An arginine flanked by a tryptophan and a leucine sits on a strand of this bacterial GIY-YIG nuclease family protein, between a helical patch and a group of loops. That surface was the target for a 123-residue nanobody. All structures and binding outcomes described here came from computation, and none was measured.

Target sequence: MFCVYAIESVAKKRVYIGHTNSIDNRLKYHNSGYVKSTSKDMPWRLVAVERIEGKDQARWIERSLKKSRGKRLKWMDKNRV

Starting nanobody: QVQLVESGGGLAQAGGSLRLSCAASGRISSDYLLAWFRQPPGKEREFVAAGSVNLGSIYYADSVKGRFTISRDNAKNTVYLQMNSLKPEDTAVYYCAAINKYAAISGADFDYWGQGTQVTVSS

The two are predicted to dock like this:
């Protein structure tokens, strides 16, 4: 089981999109500073998630969301609480 | 379910120190970050400091790094902000917050905010 996720910086108005098979471990990894692209905006919190059965499908969705702000915002609105 | 109450604000001179306290009415799970925000006069609320519940991870805004220290007393269920080398630009209402790291998974808004305490730093 995989998911596509959005995290939002608690400190800044910044959003990051990724995929993972373990959202809890991945969020901890972002908040430990090991991810270069997200280390400057720590701490992060999870604001949207979609469960995806296949890894390839999750990677495709992630790429699509990174390329289009409109798709990303609509996806986040649909998949946030 | 959790109430946060700030105290310890007041008037300080530039270069002085204040210690803010935030008492929590109940247990705060490890899903939360314990945080301080502030709202300067006429400006938007801004991040000051945060940490994991056990303070294994601590984060500071660049403007306060080296001057402010977040800490916690688990026995008293209280979060502190030690503010040293105060500057007039630190003047703000300071808020204690518990920020749910996993709000997207849980159903309702689980962020908790205090009412705020005024800090005024004169030159």
């Amino acid at each position: 089981m995989f998911c596509v996720y959005a995290i939002e910086s608690v400190a800044k108005k910044r959003v990051y999109i990724g995929h993972t098979n373990s959202i809890d471990n991945r969020l901890k990894y972002h908040n430990s500073g090991y991810v270069k692209s997200t280390s400057k905006d720590m701490p992060w919190r999870l604001v949207a998630v979609e469960r995806i059965e296949g890894k390839d499908q999750a990677r495709w969705i992630e790429r699509s969301l990174k390329k289009s702000r409109g798709k990303r915002l609509k996806w986040m609105d649909k998949n946030r609480v | 379910q959790v109430q946060l109450v700030e105290s310890g604000g007041g008037l300080a001179q530039a270069g002085g120190s204040l210690r803010l306290s935030c008492a929590a009415s109940g247990r705060i799970s490890s899903d939360y970050l314990l945080a301080w925000f502030r709202q300067p006069p006429g400006k938007e609320r801004e991040f000051v400091a945060a940490g994991s519940v056990n303070l294994g991870s601590i984060y500071y805004a660049d403007s306060v790094k080296g001057r402010f220290t977040i800490s916690r007393d688990n026995a008293k269920n209280t979060v502190y902000l030690q503010m040293n080398s105060l500057k007039p630009e630190d003047t703000a209402v300071y808020y204690c917050a518990a920020i749910n790291k996993y709000a997207a998974i849980s159903g309702a808004d689980f962020d908790y905010w205090g009412q705020g305490t005024q800090v005024t730093v004169s030159s």

Residues are numbered sequentially along each chain, with no antibody numbering scheme. In the starting model, the binder's CDR3 ran along the target strand: Ile99 rested on Arg45, Asp111 formed a salt bridge with it, and Lys101 paired its backbone with that of Leu46. The binder's Leu33 (CDR1), Phe47 (framework) and Tyr59 (CDR2) gathered around the target's Pro43. This design was the initial lead.

The first variant, A104V/D111W, changed two CDR3 residues: Ala104, which lay against the target's Leu46 and Val47, and Asp111, the partner of Arg45. It was predicted to bind far more weakly, and no reliable pose emerged. Tryptophan cannot form the salt bridge, a plausible cause, although the branched valine may also have fitted poorly.

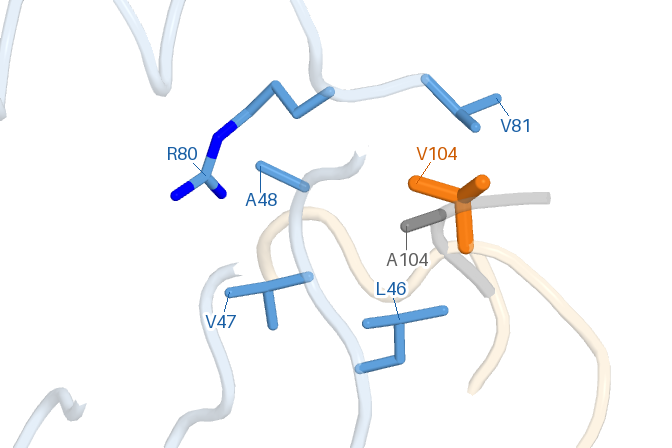
A104V laid onto the earlier pose near the target's Leu46, Val47 and Val81, with the old side chain gray, the new one orange and target residues blue. Dashes in these pictures mark polar contacts in a single prediction; some don't hold up in repeat predictions, and the text doesn't count them.

L55Y/Y102F replaced Leu55 in CDR2, which had no stable target contact, and Tyr102 in CDR3, which hydrogen-bonded to the target's Asp24 and leaned on Leu27. The pair underperformed in silico. Tyr55 found no partner, while Phe102 lay on Leu27 and Leu46. Losing the hydroxyl's bond to Asp24 may have been the cost in this setting.

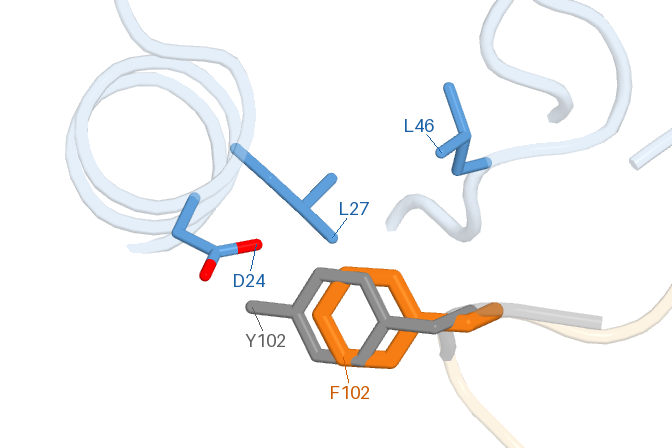
Y102F with the target's Asp24, Leu27 and Leu46.

S57K/I105R put positive charges in place of Ser57, out of steady reach of the target in CDR2, and Ile105, a CDR3 residue resting on the target's Leu46 and Val49. This was predicted to impair binding. Lys57 only grazed Asn31 and Ser32, and Arg105 grazed Arg80. The binder's Tyr102 gained Leu46, but Ala104 lost its contacts, so hydrophobic packing seems to have been traded for little.

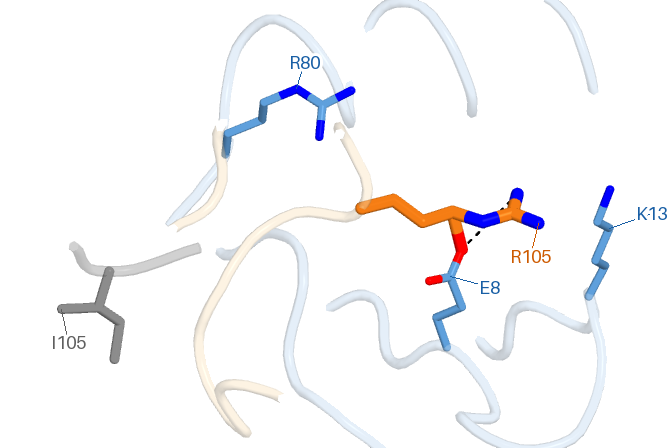
I105R near the target's Glu8, Lys13 and Arg80, with the old binder laid onto the new pose.

K101W/D111W placed tryptophans at Lys101, whose backbone bonded to the target's Leu46, and at Asp111, paired with Arg45. The variant was predicted to be strongly deleterious and could not be placed with confidence. The shared D111W pointed again toward the salt bridge, though bulk at position 101 could have contributed.

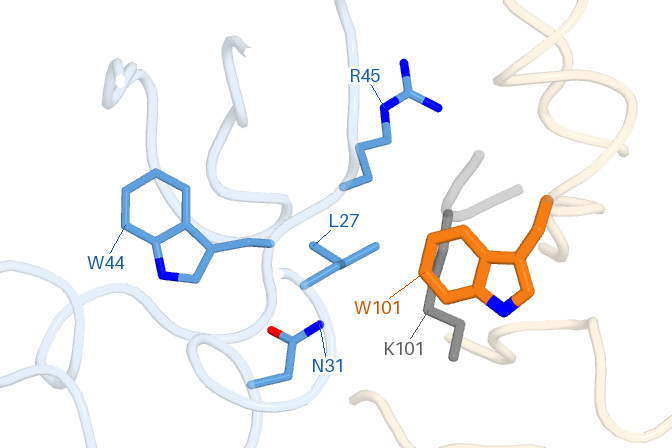
K101W laid onto the earlier pose beside the target's Leu27, Asn31, Trp44 and Arg45.

L55Y/K101L/A103G combined changes at the unengaged Leu55, the backbone-paired Lys101, and Ala103, a CDR3 residue that brushed the target's Leu46 and Val81. It was predicted to bind more tightly and became the current lead. Leu101 kept the backbone bond and added packing on Arg45, where a neutral side chain may sit more comfortably than a second positive charge. Tyr55 remained unengaged and Gly103 skimmed Val81. The binder's Ala104 and Ile105 came away from Leu46, suggesting that those contacts were dispensable. No single substitution could be credited.

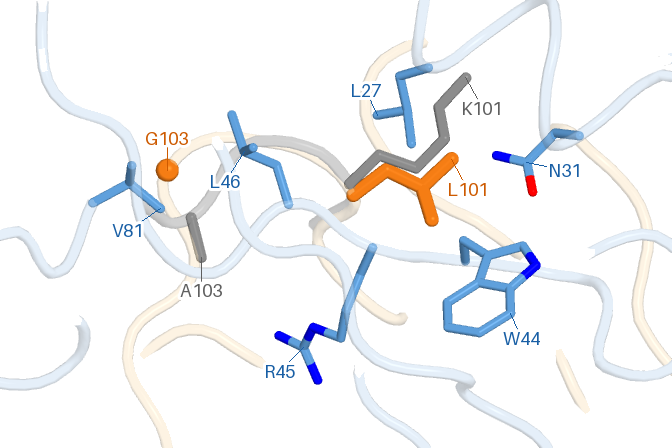
K101L and A103G with the target's Leu27, Arg45, Leu46 and Val81.

Y59N/G103L/I105A altered Tyr59, which covered the target's Met42 and Pro43 and hydrogen-bonded to the backbone of Asn31, along with Gly103 and Ile105, both by Val81. It underperformed the current lead by a wide margin in silico. The pose shifted: Asn59 bonded to the backbone of Lys40 and Met42, Leu103 met Val81, and Ala105 had no lasting contact. The binder's Phe47 left Val10, and Ile99 and Leu101 left Arg45. The new hydrogen bonds apparently could not offset the lost packing.

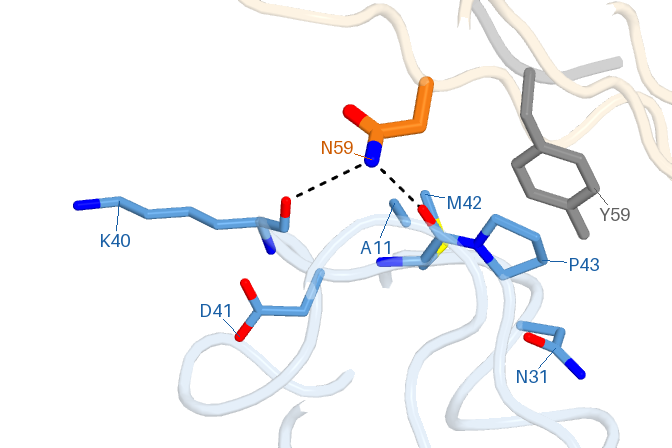
Y59N among the target's Asn31, Lys40, Met42 and Pro43.

L33V/Y59S shortened two residues that lay on the target's Pro43, Leu33 and Tyr59. This was predicted to impair binding severely. Val33 still reached Pro43, and Ser59 bonded to the backbone of Met42. The binder's Ala50 and Ser57 picked up contacts with Pro43 and Asn31 respectively, but Phe47 again lost Val10. Small neighbors were probably a poor replacement for one broad ring.

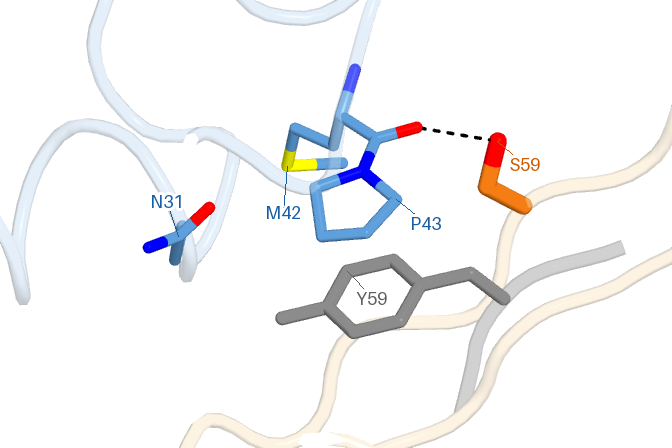
Y59S with the target's Asn31, Met42 and Pro43.

Y102I/G103D changed Tyr102, which bonded to the target's Asp24 and lay over it and Leu27, and Gly103, in glancing contact with Val81. The variant was predicted to bind much more weakly, with no dependable pose. Removing the ring, or bringing a carboxylate toward a hydrophobic surface, could each have been responsible.

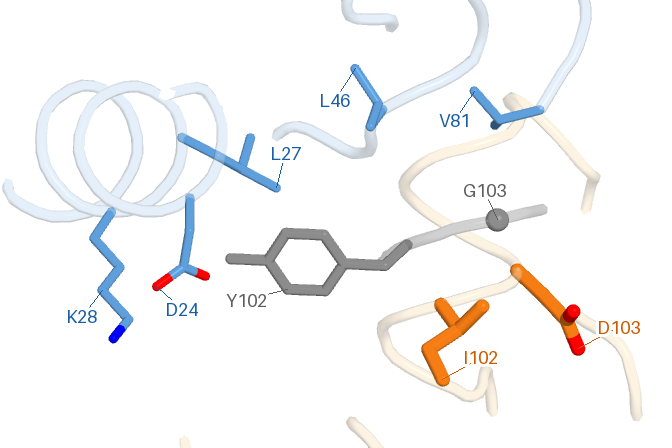
Y102I and G103D laid onto the earlier pose near the target's Asp24, Leu27, Leu46 and Val81.

Y59V/Y102F removed the tyrosine hydroxyls that bonded to the target's Asn31 backbone and Asp24, and the ring at position 59 as well. It was predicted to be highly deleterious. Val59 still touched Met42 and Pro43, and Phe102 still covered Asp24 and Leu27, but both hydrogen bonds were gone. Nonpolar contact alone seemed insufficient here.

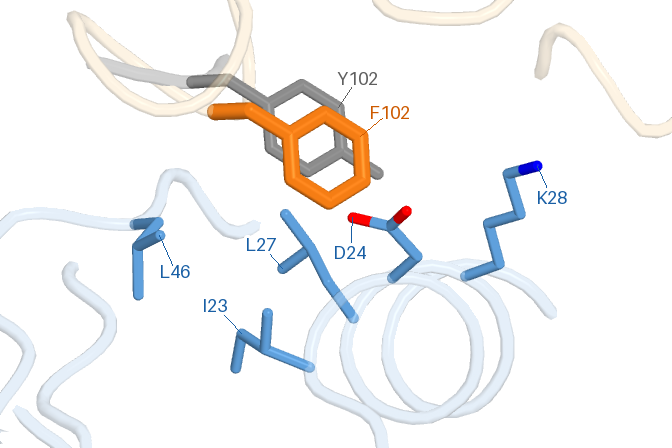
Y102F beside the target's Asp24, Leu27 and Leu46.

I99G/A104P acted on CDR3 at Ile99, which rested on the target's Arg45, and Ala104, which by then only brushed Val81. In silico it underperformed greatly and gave no trustworthy pose. Glycine removes the packing on the arginine and proline restricts the backbone, so either might have disturbed the loop.

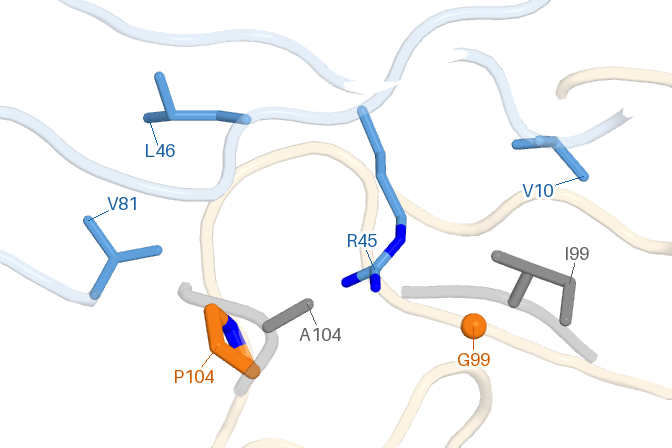
I99G and A104P with the target's Val10, Arg45, Leu46 and Val81.

N100P/I105R replaced Asn100, a CDR3 residue with a backbone hydrogen bond to the target's Arg45, and Ile105, then lying on Val81. It was predicted to improve binding and took over as the current lead. Pro100 made only slight contact with Arg45, but Arg105 formed a salt bridge with Asp24, and the binder's Tyr55 settled onto Lys28 and Asn31. Arg105 had found no acidic partner in S57K/I105R. Perhaps the proline, or the substitutions adopted in between, now turned it toward the helix.

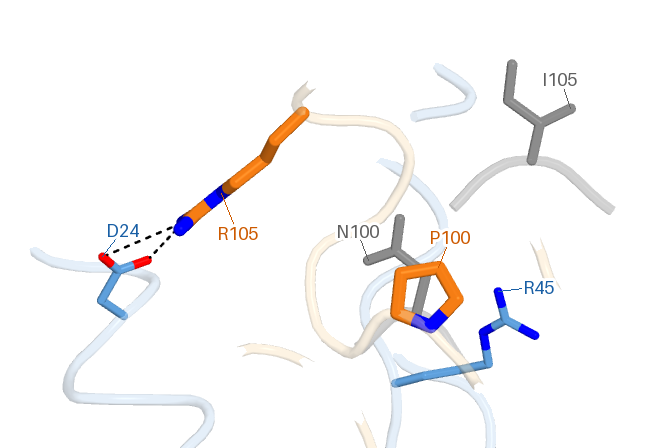
N100P and I105R with the target's Asp24 and Arg45, the old binder laid onto the new pose.

L33G/D111F removed the side chain of Leu33, now on the target's Val10 and Pro43, and the charge of Asp111, still paired with Arg45. Binding was predicted to be far weaker, and the complex could not be modelled confidently. As with D111W, an aromatic residue had replaced the acid, though the gap left at position 33 was another likely cost.

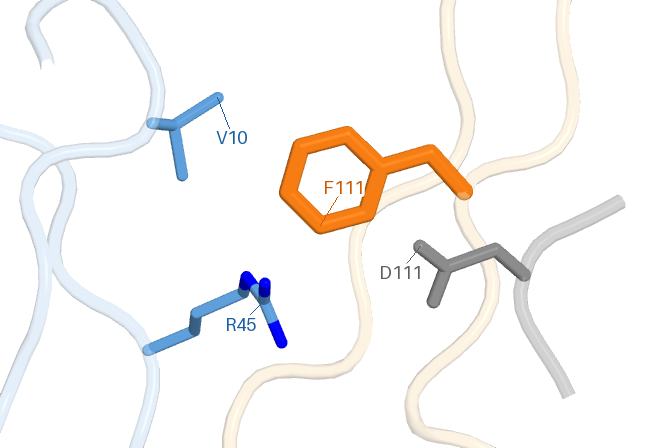
D111F near the target's Val10 and Arg45.

Y55W/Y59F/L101I made conservative changes to Tyr55, on the target's Lys28 and Asn31, to Tyr59, bonded to Asn31, and to Leu101, paired with Leu46. The combination was predicted to be deleterious. Ile101 kept its backbone bond and reached Leu27, but Trp55 disengaged, Phe59 held only Met42 and Pro43, and the binder's Leu33 lost Val10. Letting go of the helix around Asn31 was a plausible explanation.

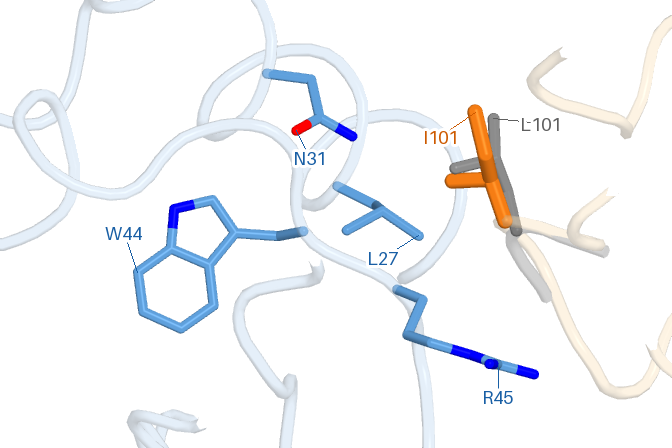
L101I with the target's Leu27, Asn31, Trp44 and Arg45.

L101M/G103Y changed Leu101, with its backbone bond to the target's Leu46, and Gly103, which skimmed Leu46 and Val81. It was predicted to impair binding heavily. Tyr103 spread over Leu46, Val49 and Val81, but Met101 touched Asn31 without the backbone bond. The salt bridge from the binder's Arg105 to Asp24 also broke, and Tyr55 and Tyr102 lost helix contacts. The large ring may have levered CDR3 out of position.

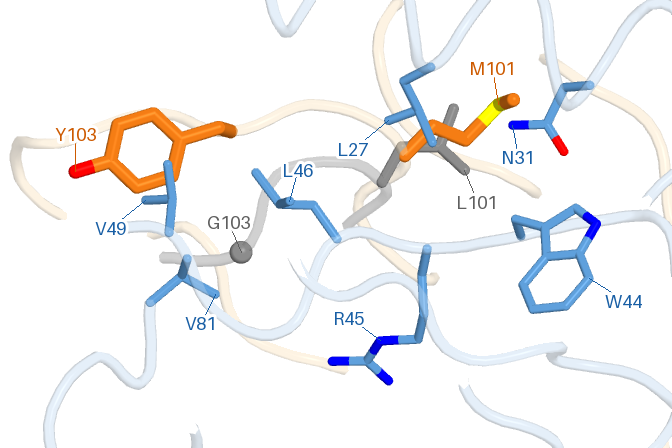
L101M and G103Y with the target's Asn31, Leu46, Val49 and Val81.

L101M/R105T/D111E altered the backbone-paired Leu101 together with Arg105 and Asp111, the salt-bridge partners of the target's Asp24 and Arg45. This variant underperformed in silico. Met101 kept the backbone bond this time, which cast suspicion on Tyr103 in the previous variant, and Glu111 still paired with Arg45. Thr105 lay on Val81, leaving the lost bridge to Asp24 as the likeliest cause.

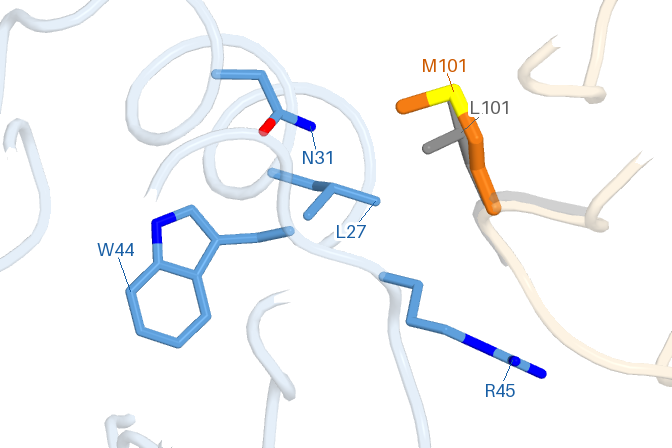
L101M beside the target's Leu27, Asn31, Trp44 and Arg45.

Y59R/L101I/Y102F replaced Tyr59, spanning the target's Asn31, Met42 and Pro43, Leu101, paired with Leu46, and Tyr102, which lay on Asp24 and Leu27. It was predicted to bind considerably more weakly. Ile101 and Phe102 kept the old contacts and added Leu27 and Lys28 respectively. Arg59, however, exchanged Asn31 for backbone bonds to Lys40 and Met42 and came close to the like-charged Lys12, while the binder's Leu33 and Phe47 lost Val10. Repulsion and disturbed packing probably both mattered.

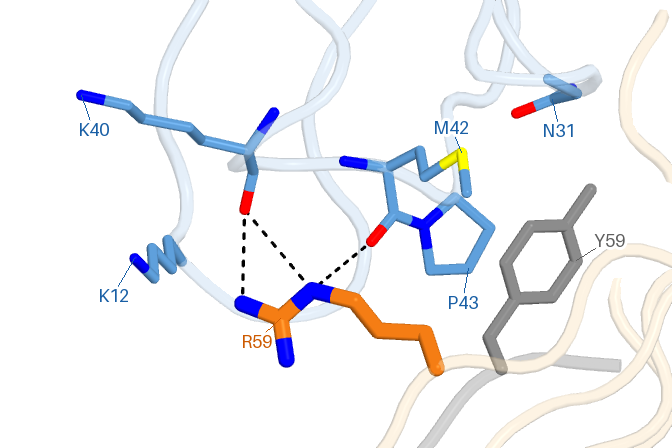
Y59R with the target's Lys12, Asn31, Lys40, Met42 and Pro43.

S57K/Y102F changed Ser57, which brushed the target's Asn31, and Tyr102, on Asp24 and Leu27. The pair outperformed in silico and became the current lead. Lys57 lay against Ser32, Phe102 added Leu46, and the binder's Tyr55 extended to Leu27. Both substitutions had appeared in variants predicted to be weaker, so context or accompanying changes evidently mattered. Tyr102 had not been hydrogen-bonded to Asp24 since Arg105 paired with it, which may have made the hydroxyl expendable.

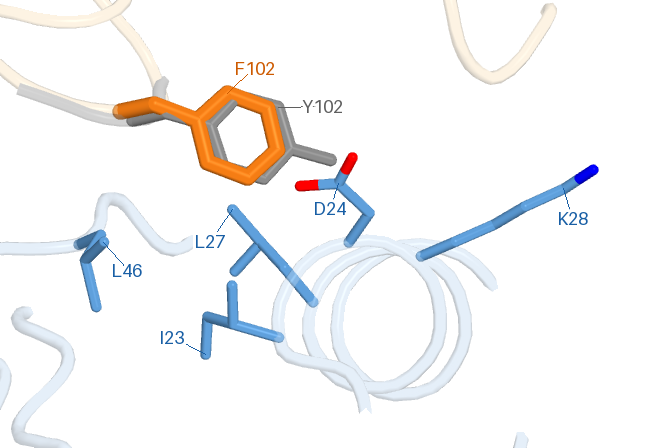
Y102F with the target's Asp24, Leu27 and Leu46.

L34I/F110S changed Leu34 in CDR1 and Phe110 in CDR3, neither in steady contact with the target. It was predicted to be essentially neutral, and the current lead was retained. The new side chains also stayed off the interface, consistent with that result.

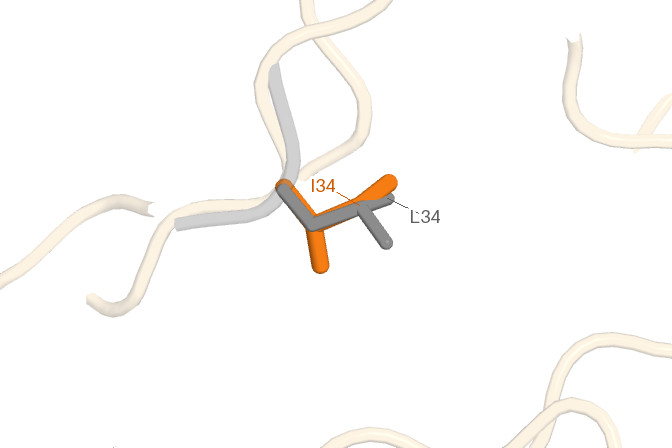
L34I, with no target residue close enough to be drawn.

The best design overall was thus the one reached with S57K/Y102F, carrying L55Y/S57K/N100P/K101L/Y102F/A103G/I105R. It had a confidently modelled interface and was predicted to bind far more tightly than the starting nanobody.

Final nanobody: QVQLVESGGGLAQAGGSLRLSCAASGRISSDYLLAWFRQPPGKEREFVAAGSVNYGKIYYADSVKGRFTISRDNAKNTVYLQMNSLKPEDTAVYYCAAIPLFGARSGADFDYWGQGTQVTVSS

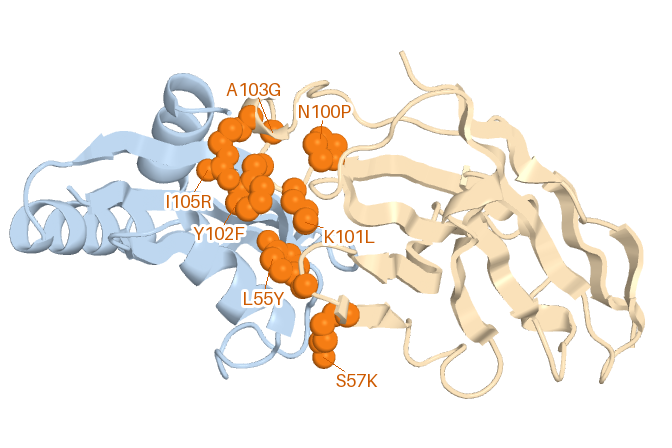
The final complex, with the target pale blue, the binder pale orange and side chains that differ from the start shown as orange spheres.

For this target, the predictions favored a CDR3 held along the strand, with an acid at binder position 111 facing Arg45, a hydrophobic side chain at 99 against it, and leucine at 101 with its backbone paired to Leu46. At the helix they favored an arginine at 105 able to reach Asp24, modelled alongside Pro100, and an aromatic ring at 102 over Leu27, with phenylalanine suitable once that bridge was present. Tyr55 and Lys57 extended this contact toward Ser32. At the loops, the binder's Leu33 and Phe47 covered Val10 and Pro43, while position 59 called for tyrosine, whose ring lay on Met42 and Pro43 as it bonded to Asn31. Every variant that replaced it was predicted to bind more weakly.

The predictions argued against aromatic residues at 111, bulk or negative charge at 103, glycine at 33 or 99, and positive charge near the target's Lys12. Because substitutions always came in groups, these preferences remained inferences about individual positions.